Engineer: The site is a chemically mixed surface on a helix-turn-helix domain-containing protein from Streptomyces. Acidic and basic side chains lie among aromatic and aliphatic ones, so a binder has to cover nonpolar surface without stranding charges away from water.

The target sequence is: MASAVTALRAGLPDRYLTPDDIAELFGVPLETVYHWRKQRTGPPGFRVGRHVRYDPAAVRAWVAQQSEFDAAA

The starting design, an 82-residue minibinder, is: SEEEIIEEIAEAVIEAFEAGKSDEEIAEVFVEEVKRLARGIRGRDDLEFFSYRVMRELNKQGYDAVAEALLDNLDEVLDALQ

Backbone model:
Amino acid sequence: MASAVTALRAGLPDRYLTPDDIAELFGVPLETVYHWRKQRTGPPGFRVGRHVRYDPAAVRAWVAQQSEFDAAA
Amino acid sequence: SEEEIIEEIAEAVIEAFEAGKSDEEIAEVFVEEVKRLARGIRGRDDLEFFSYRVMRELNKQGYDAVAEALLDNLDEVLDALQ
Repeated sequence: MASAVTALRAGLPDRYLTPDDIAELFGVPLETVYHWRKQRTGPPGFRVGRHVRYDPAAVRAWVAQQSEFDAAA
Repeated sequence: SEEEIIEEIAEAVIEAFEAGKSDEEIAEVFVEEVKRLARGIRGRDDLEFFSYRVMRELNKQGYDAVAEALLDNLDEVLDALQ
């Protein structure tokens, strides 16, 4: 039987993205990525201890939302 | 060298973070260390550029949250370094 910890982890991605990953993905300076967090814009991220991390699925959903927003304008 | 100064300042703000200091207190430590170690940097634009270099060092060391704390307080930091 899987442990309670293993069962909890079953719904999580293999790897979370870092602010550097986001900067590279969107071709922007790292400073822009941190500005997005301050303004609460850009792809959704979260703090975990000393780190900032991004769920790849949430980033992908955010990108799709931006494309629809621009097309609807 | 300038790289050594950046690393020393990064280390000081990391120590503040690990001591449980608030984002604002971390920013104050940053200001004190820049005044002590980088007194030759003048002008708001040059100080802002230098601050980004320290933030990049913090990110390189895996202290993204500390880099974020400095950016959140960057206007106050630059005002204090005038």

Analyst: Every structure and binding effect here is a computational prediction, with no experimental measurement behind it. Each step is built on the best design so far, called the reference, and compared with it. The first reference is the starting design, which has no reliably predicted position on the target.

Engineer: What does N59A, in the binder's third helix, do to affinity?

Analyst: It lowers predicted affinity. Alanine removes an amide capable of hydrogen bonding, but neither version docks convincingly, so I cannot name a lost contact.

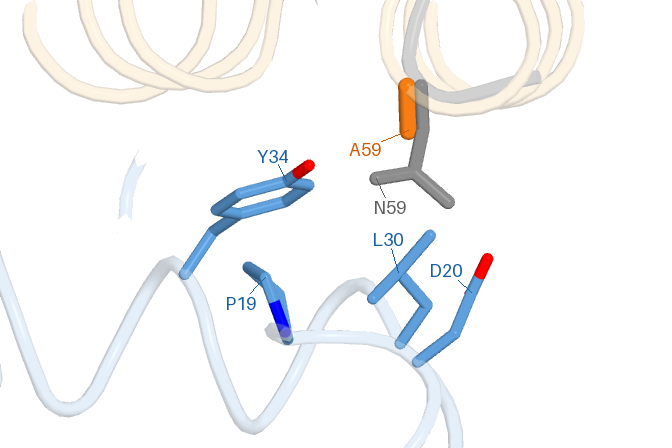
Binder substitution N59A is shown with target P19, D20, L30 and Y34, with the old side chain gray, the new one orange and target residues blue. Throughout, dashed lines are the polar contacts of just the one model drawn; the discussion ignores those that don't recur across predictions.

Engineer: Is the version with F17Y, F50L, R56K and N59D a better binder than the reference?

Analyst: No, they are predicted to be on par, and the reference stays. The first substitution lies in helix 1 and the others in helix 3. Placement remains uncertain, and the individual effects could be small or could cancel.

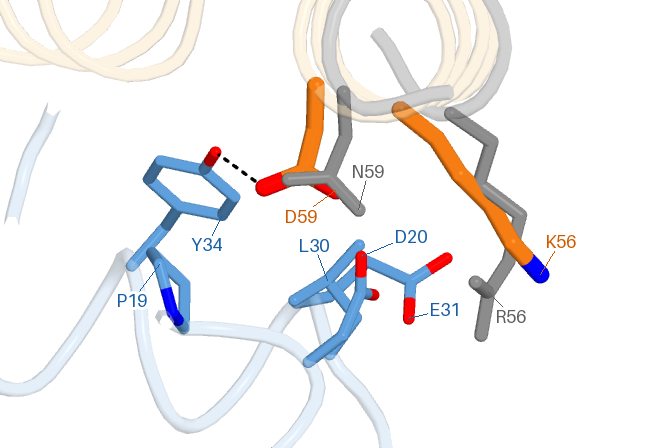
Binder substitutions N59D and R56K are shown with target D20, L30, E31 and Y34.

Engineer: Gain, loss or no change from A69V, in helix 4?

Analyst: No change in predicted binding, so it is set aside. Valine adds nonpolar bulk, but the binder still has no defined seat on the target.

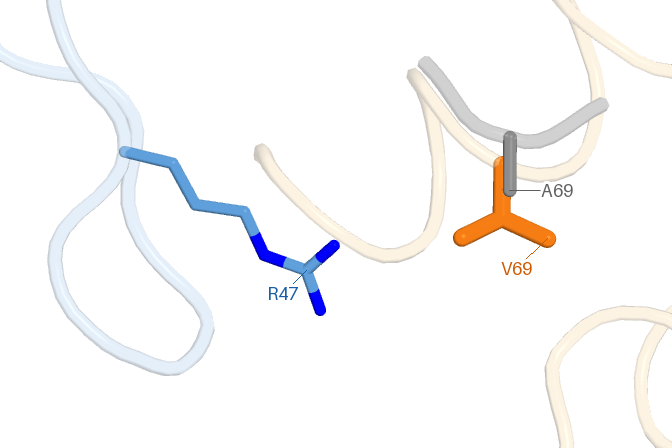
Binder substitution A69V is shown with target R47.

Engineer: Does binding survive E68L, in the same helix, intact?

Analyst: No, it is predicted to weaken. Leucine replaces a carboxylate with hydrocarbon. Losing negative charge could matter against a site with several arginines, but there is no dependable geometry to support that inference.

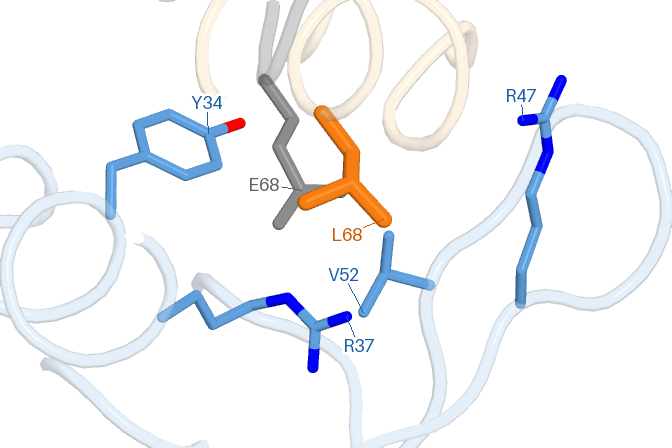
Binder substitution E68L is shown with target Y34, R37, R47 and V52.

Engineer: What does N59S do to affinity?

Analyst: Nothing meaningful; computed affinity holds steady. Serine is shorter than asparagine and still polar. The docking stays unresolved, and the reference keeps N59.

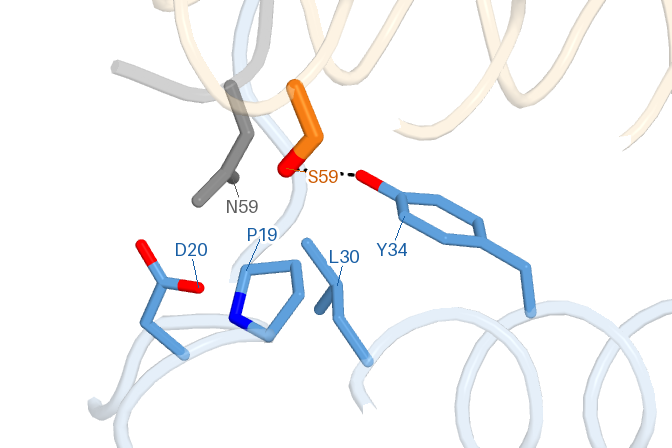
Binder substitution N59S is shown with target P19, D20, L30 and Y34.

Engineer: Does F17N, in helix 1, make a better binder than the reference?

Analyst: No, a poorer one in the prediction. A large aromatic ring gives way to a small amide that is less comfortable in a helix. The binder's own packing might suffer, though no trustworthy contacts explain the result.

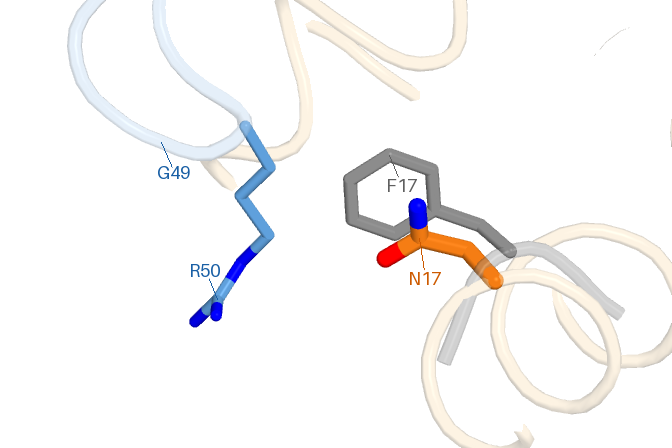
Binder substitution F17N is shown with target G49 and R50.

Engineer: Gain, loss or no change from G62Y?

Analyst: A predicted loss. This glycine sits in a binder loop, where it may adopt backbone angles that tyrosine tolerates poorly. That is conjecture, since neither complex is well defined.

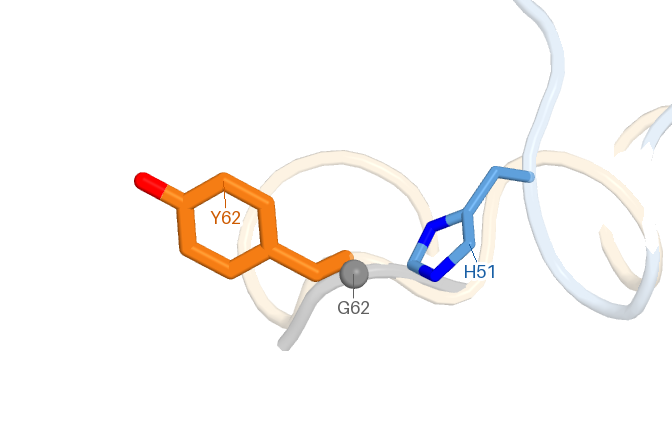
Binder substitution G62Y is shown with target H51.

Engineer: Does binding come through N59Q intact?

Analyst: No, modelled binding weakens. Glutamine keeps the amide and extends it by one carbon. Serine is tolerated in this background while alanine and glutamine are not, which suggests a preference for short polar side chains, although no partner can be assigned.

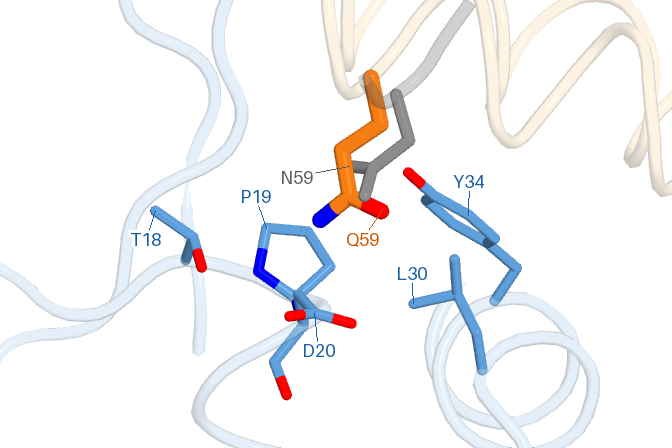
Binder substitution N59Q is shown with target T18, P19, D20, L30 and Y34.

Engineer: How does F17E affect affinity?

Analyst: It lowers expected affinity, again without a settled binding mode. Both glutamate and asparagine fare worse than phenylalanine here, while tyrosine appears in a neutral combination. I infer that the position prefers an aromatic ring.

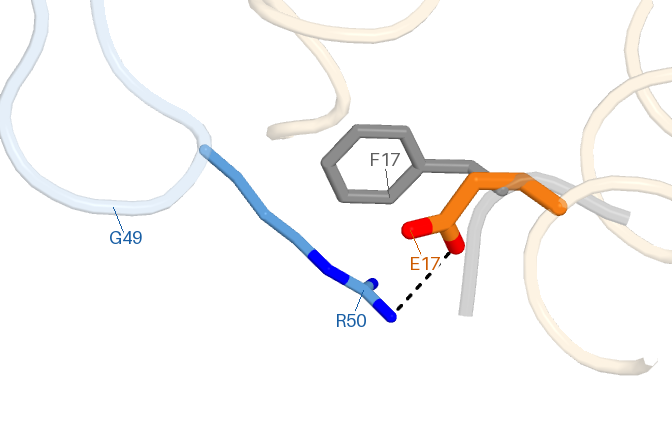
Binder substitution F17E is shown with target G49 and R50.

Engineer: Is the A65E version, altered in helix 4, a better binder than the reference?

Analyst: Yes, it is predicted to be better, and it becomes the reference. The binder now takes up a well-defined position, with its E65 lying against target R50 and H51. Glutamate reaches farther than alanine, and its charge plausibly suits the nearby arginine, though the modelled contact is packing rather than a salt bridge.

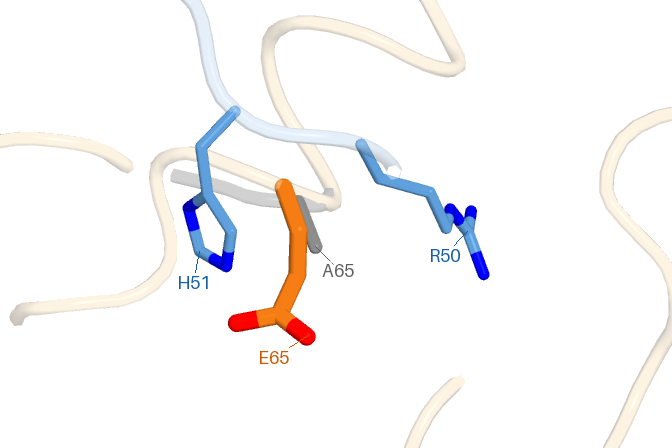
Binder substitution A65E is shown with target R50 and H51, with the earlier binder superimposed on the new pose.

Engineer: With E65 in the binder, is N59S a gain, a loss or no change?

Analyst: A large predicted loss. In the reference, binder N59 hydrogen bonds to target D20 and rests against target L30. With serine, which may be too short to do the same, the defined docking disappears. The same substitution is neutral in the starting design, perhaps because that design has no settled interface to lose.

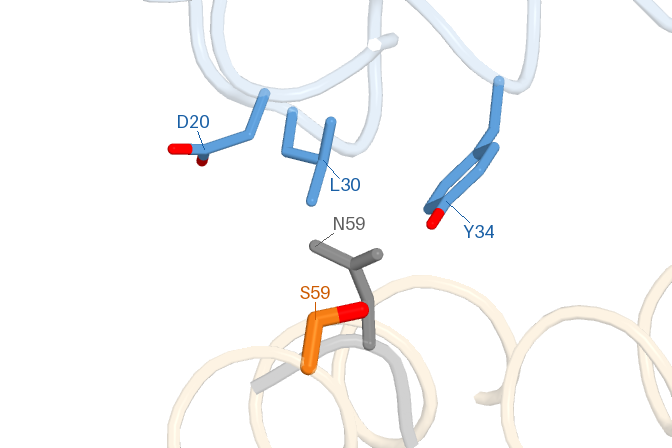
Binder substitution N59S is shown with target D20, L30 and Y34.

Engineer: Does binding survive I5E, in helix 1, intact?

Analyst: No, it weakens in the prediction, and the placement becomes uncertain. Binder I5 has no persistent contact with the target, so the interface offers no explanation. A charge in place of isoleucine may disturb how the binder's helices fit together.

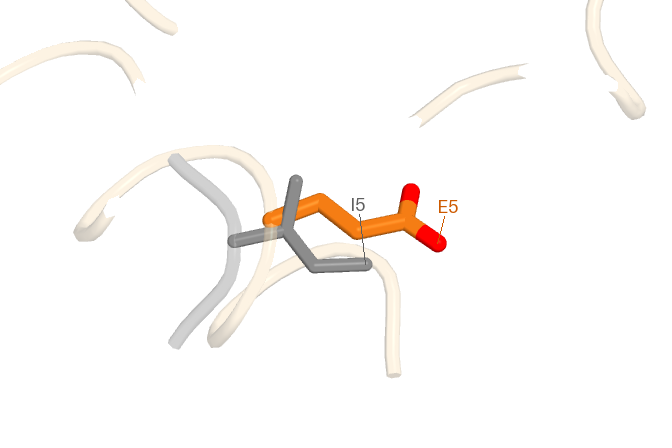
Binder substitution I5E is shown with no target residue close enough to draw.

Engineer: What does F49W, in helix 3, do to affinity?

Analyst: It raises predicted affinity and joins A65E in the reference. Phenylalanine meets only target H35, whereas tryptophan keeps that contact and extends over target E31 and T32. The broader ring system probably helps by covering more of this target helix.

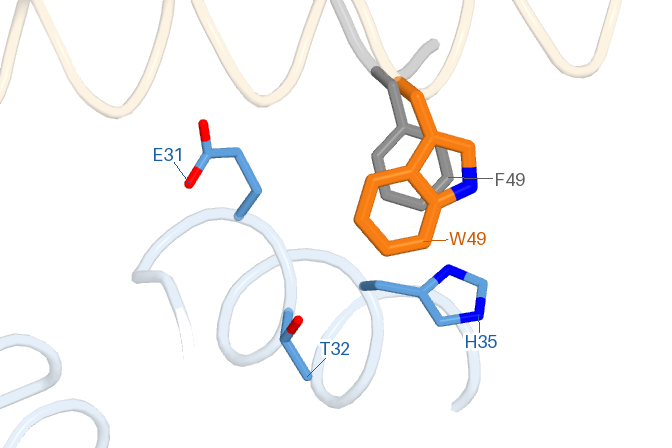
Binder substitution F49W is shown with target E31, T32 and H35.

Engineer: Does A69V make a better binder in this background?

Analyst: Yes, by prediction, and it is carried forward. Alanine only grazes target R50, while valine sits against it. Arginine has a hydrocarbon stem that a small branched side chain can cover. The earlier neutral result suggests that this bulk helps only once the binder is seated beside that arginine.

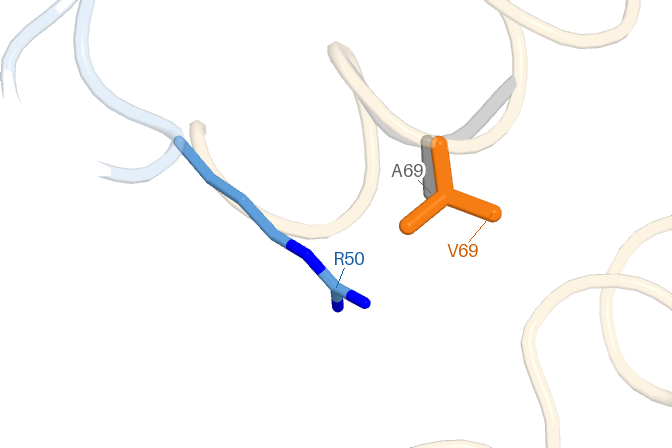
Binder substitution A69V is shown with target R50.

Engineer: Gain, loss or no change from E32R, in the binder's second helix?

Analyst: No change in computed binding, so the reference stands. Neither side chain keeps up any contact with the target, which is consistent with a charge reversal having little effect.

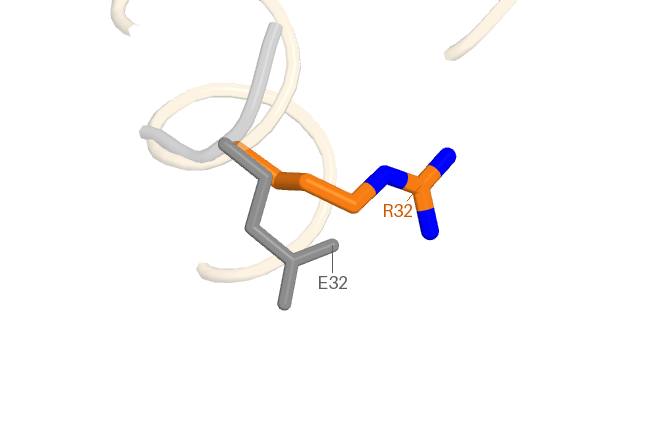
Binder substitution E32R is shown with no target residue close enough to draw.

Engineer: Does binding stay intact with W49L?

Analyst: No, it is predicted to weaken sharply. Binder W49 spans target E31, T32 and H35, and with leucine the binder can no longer be placed reliably. Since tryptophan also beats phenylalanine, the position appears to need a broad, flat surface beyond simple hydrophobicity.

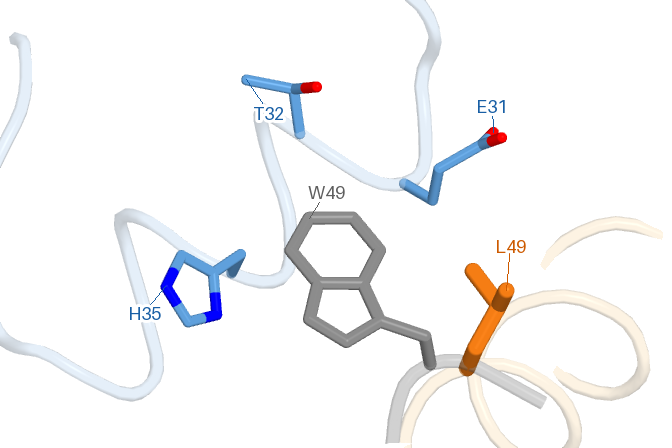
Binder substitution W49L is shown with target E31, T32 and H35.

Engineer: What does D72W, in helix 4, do to affinity?

Analyst: Nothing meaningful; predicted affinity holds steady, and aspartate stays. Binder D72 forms a salt bridge with target R47. Tryptophan instead lies against target R47, R50 and V52 and hydrogen bonds to the backbone of R50. Elsewhere, binder W49 loses touch with target T32, and binder E68 loses its salt bridge to target R47. The new contacts seem to be offset by those given up.

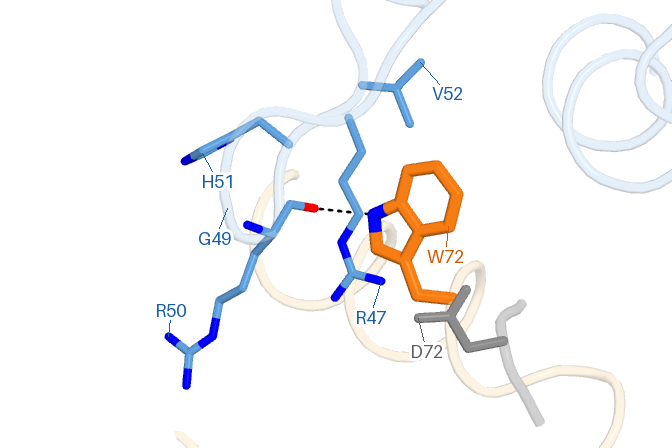
Binder substitution D72W is shown with target R47, G49, R50, H51 and V52.

Engineer: Is the version with E32R, D64P, E68I and N73H a better binder than the reference?

Analyst: Yes, it is predicted to be better, and all four are kept. Binder positions 32, in helix 2, and 73, in helix 4, have no lasting target contact before or after. Also in helix 4, D64 hydrogen bonds to target H51, whereas P64 merely brushes target R50. Binder I68 retains the packing of E68 against target R50 and V52 but gives up its salt bridges to target R37 and R47. The hydrogen bond from binder N59 to target D20 also goes.

These contacts do not explain the gain. Proline may steady the start of the helix, and isoleucine may be cheaper to bury than glutamate, although E68L hurts the starting design. E32R alone is neutral and the others are not isolated, so none can take the credit.

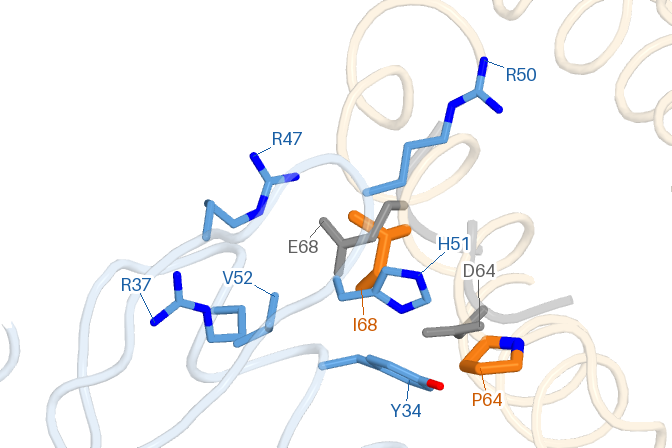
Binder substitutions E68I and D64P are shown with target R37, R47, R50, H51 and V52.

Engineer: Which design comes out best overall?

Analyst: That last one, carrying E32R, F49W, D64P, A65E, E68I, A69V and N73H. Its predicted binding is far better than that of the start, and its interface is modelled with confidence.

Its sequence is: SEEEIIEEIAEAVIEAFEAGKSDEEIAEVFVREVKRLARGIRGRDDLEWFSYRVMRELNKQGYPEVAIVLLDHLDEVLDALQ

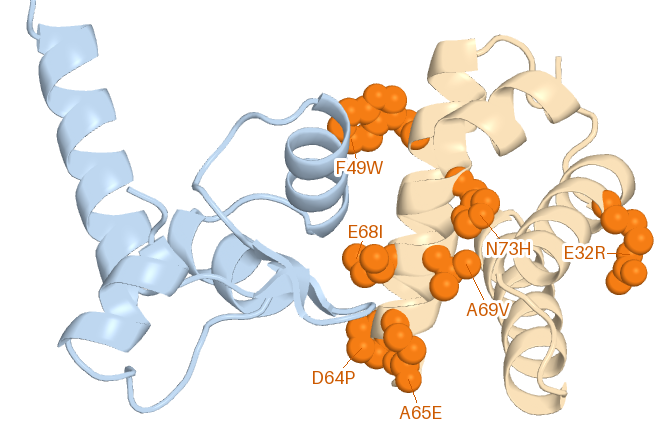
The whole final complex is shown with the target pale blue, the binder pale orange and side chains that differ from the start as orange spheres.

Engineer: What does this target want from a binder?

Analyst: The predictions favor an interface carried by binder helices 3 and 4. On helix 3, they favor a large aromatic at 49, with tryptophan covering target E31, T32 and H35. Binder Y52 lies against target E31, Y34 and H35 and hydrogen bonds to that histidine, while binder M55 meets target Y34. Binder R53 and R56 contact target E31, the latter through a salt bridge. Asparagine is favored at 59, beside target L30.

On helix 4, the favored side chains gather around target R50: glutamate at 65, valine at 69 and, within its combination, isoleucine at 68. Binder L71 and L74 add nonpolar contact with target R37 and K38. Acids meet the positive charges, with binder D72 paired to target R47, binder D75 to target K38, and binder D23, from helix 2, to target R50. Many of these positions are never varied, so their roles rest on the modelled structure alone.

The predictions argue most strongly against leucine at binder position 49 and, once the binder is seated, serine at 59. They also disfavor alanine or glutamine at 59, glutamate at 5, asparagine or glutamate at 17, tyrosine at 62 and leucine at 68, each in the background where it is tried. Background matters, because a substitution that looks neutral in an unsettled complex can help or harm a well-defined one.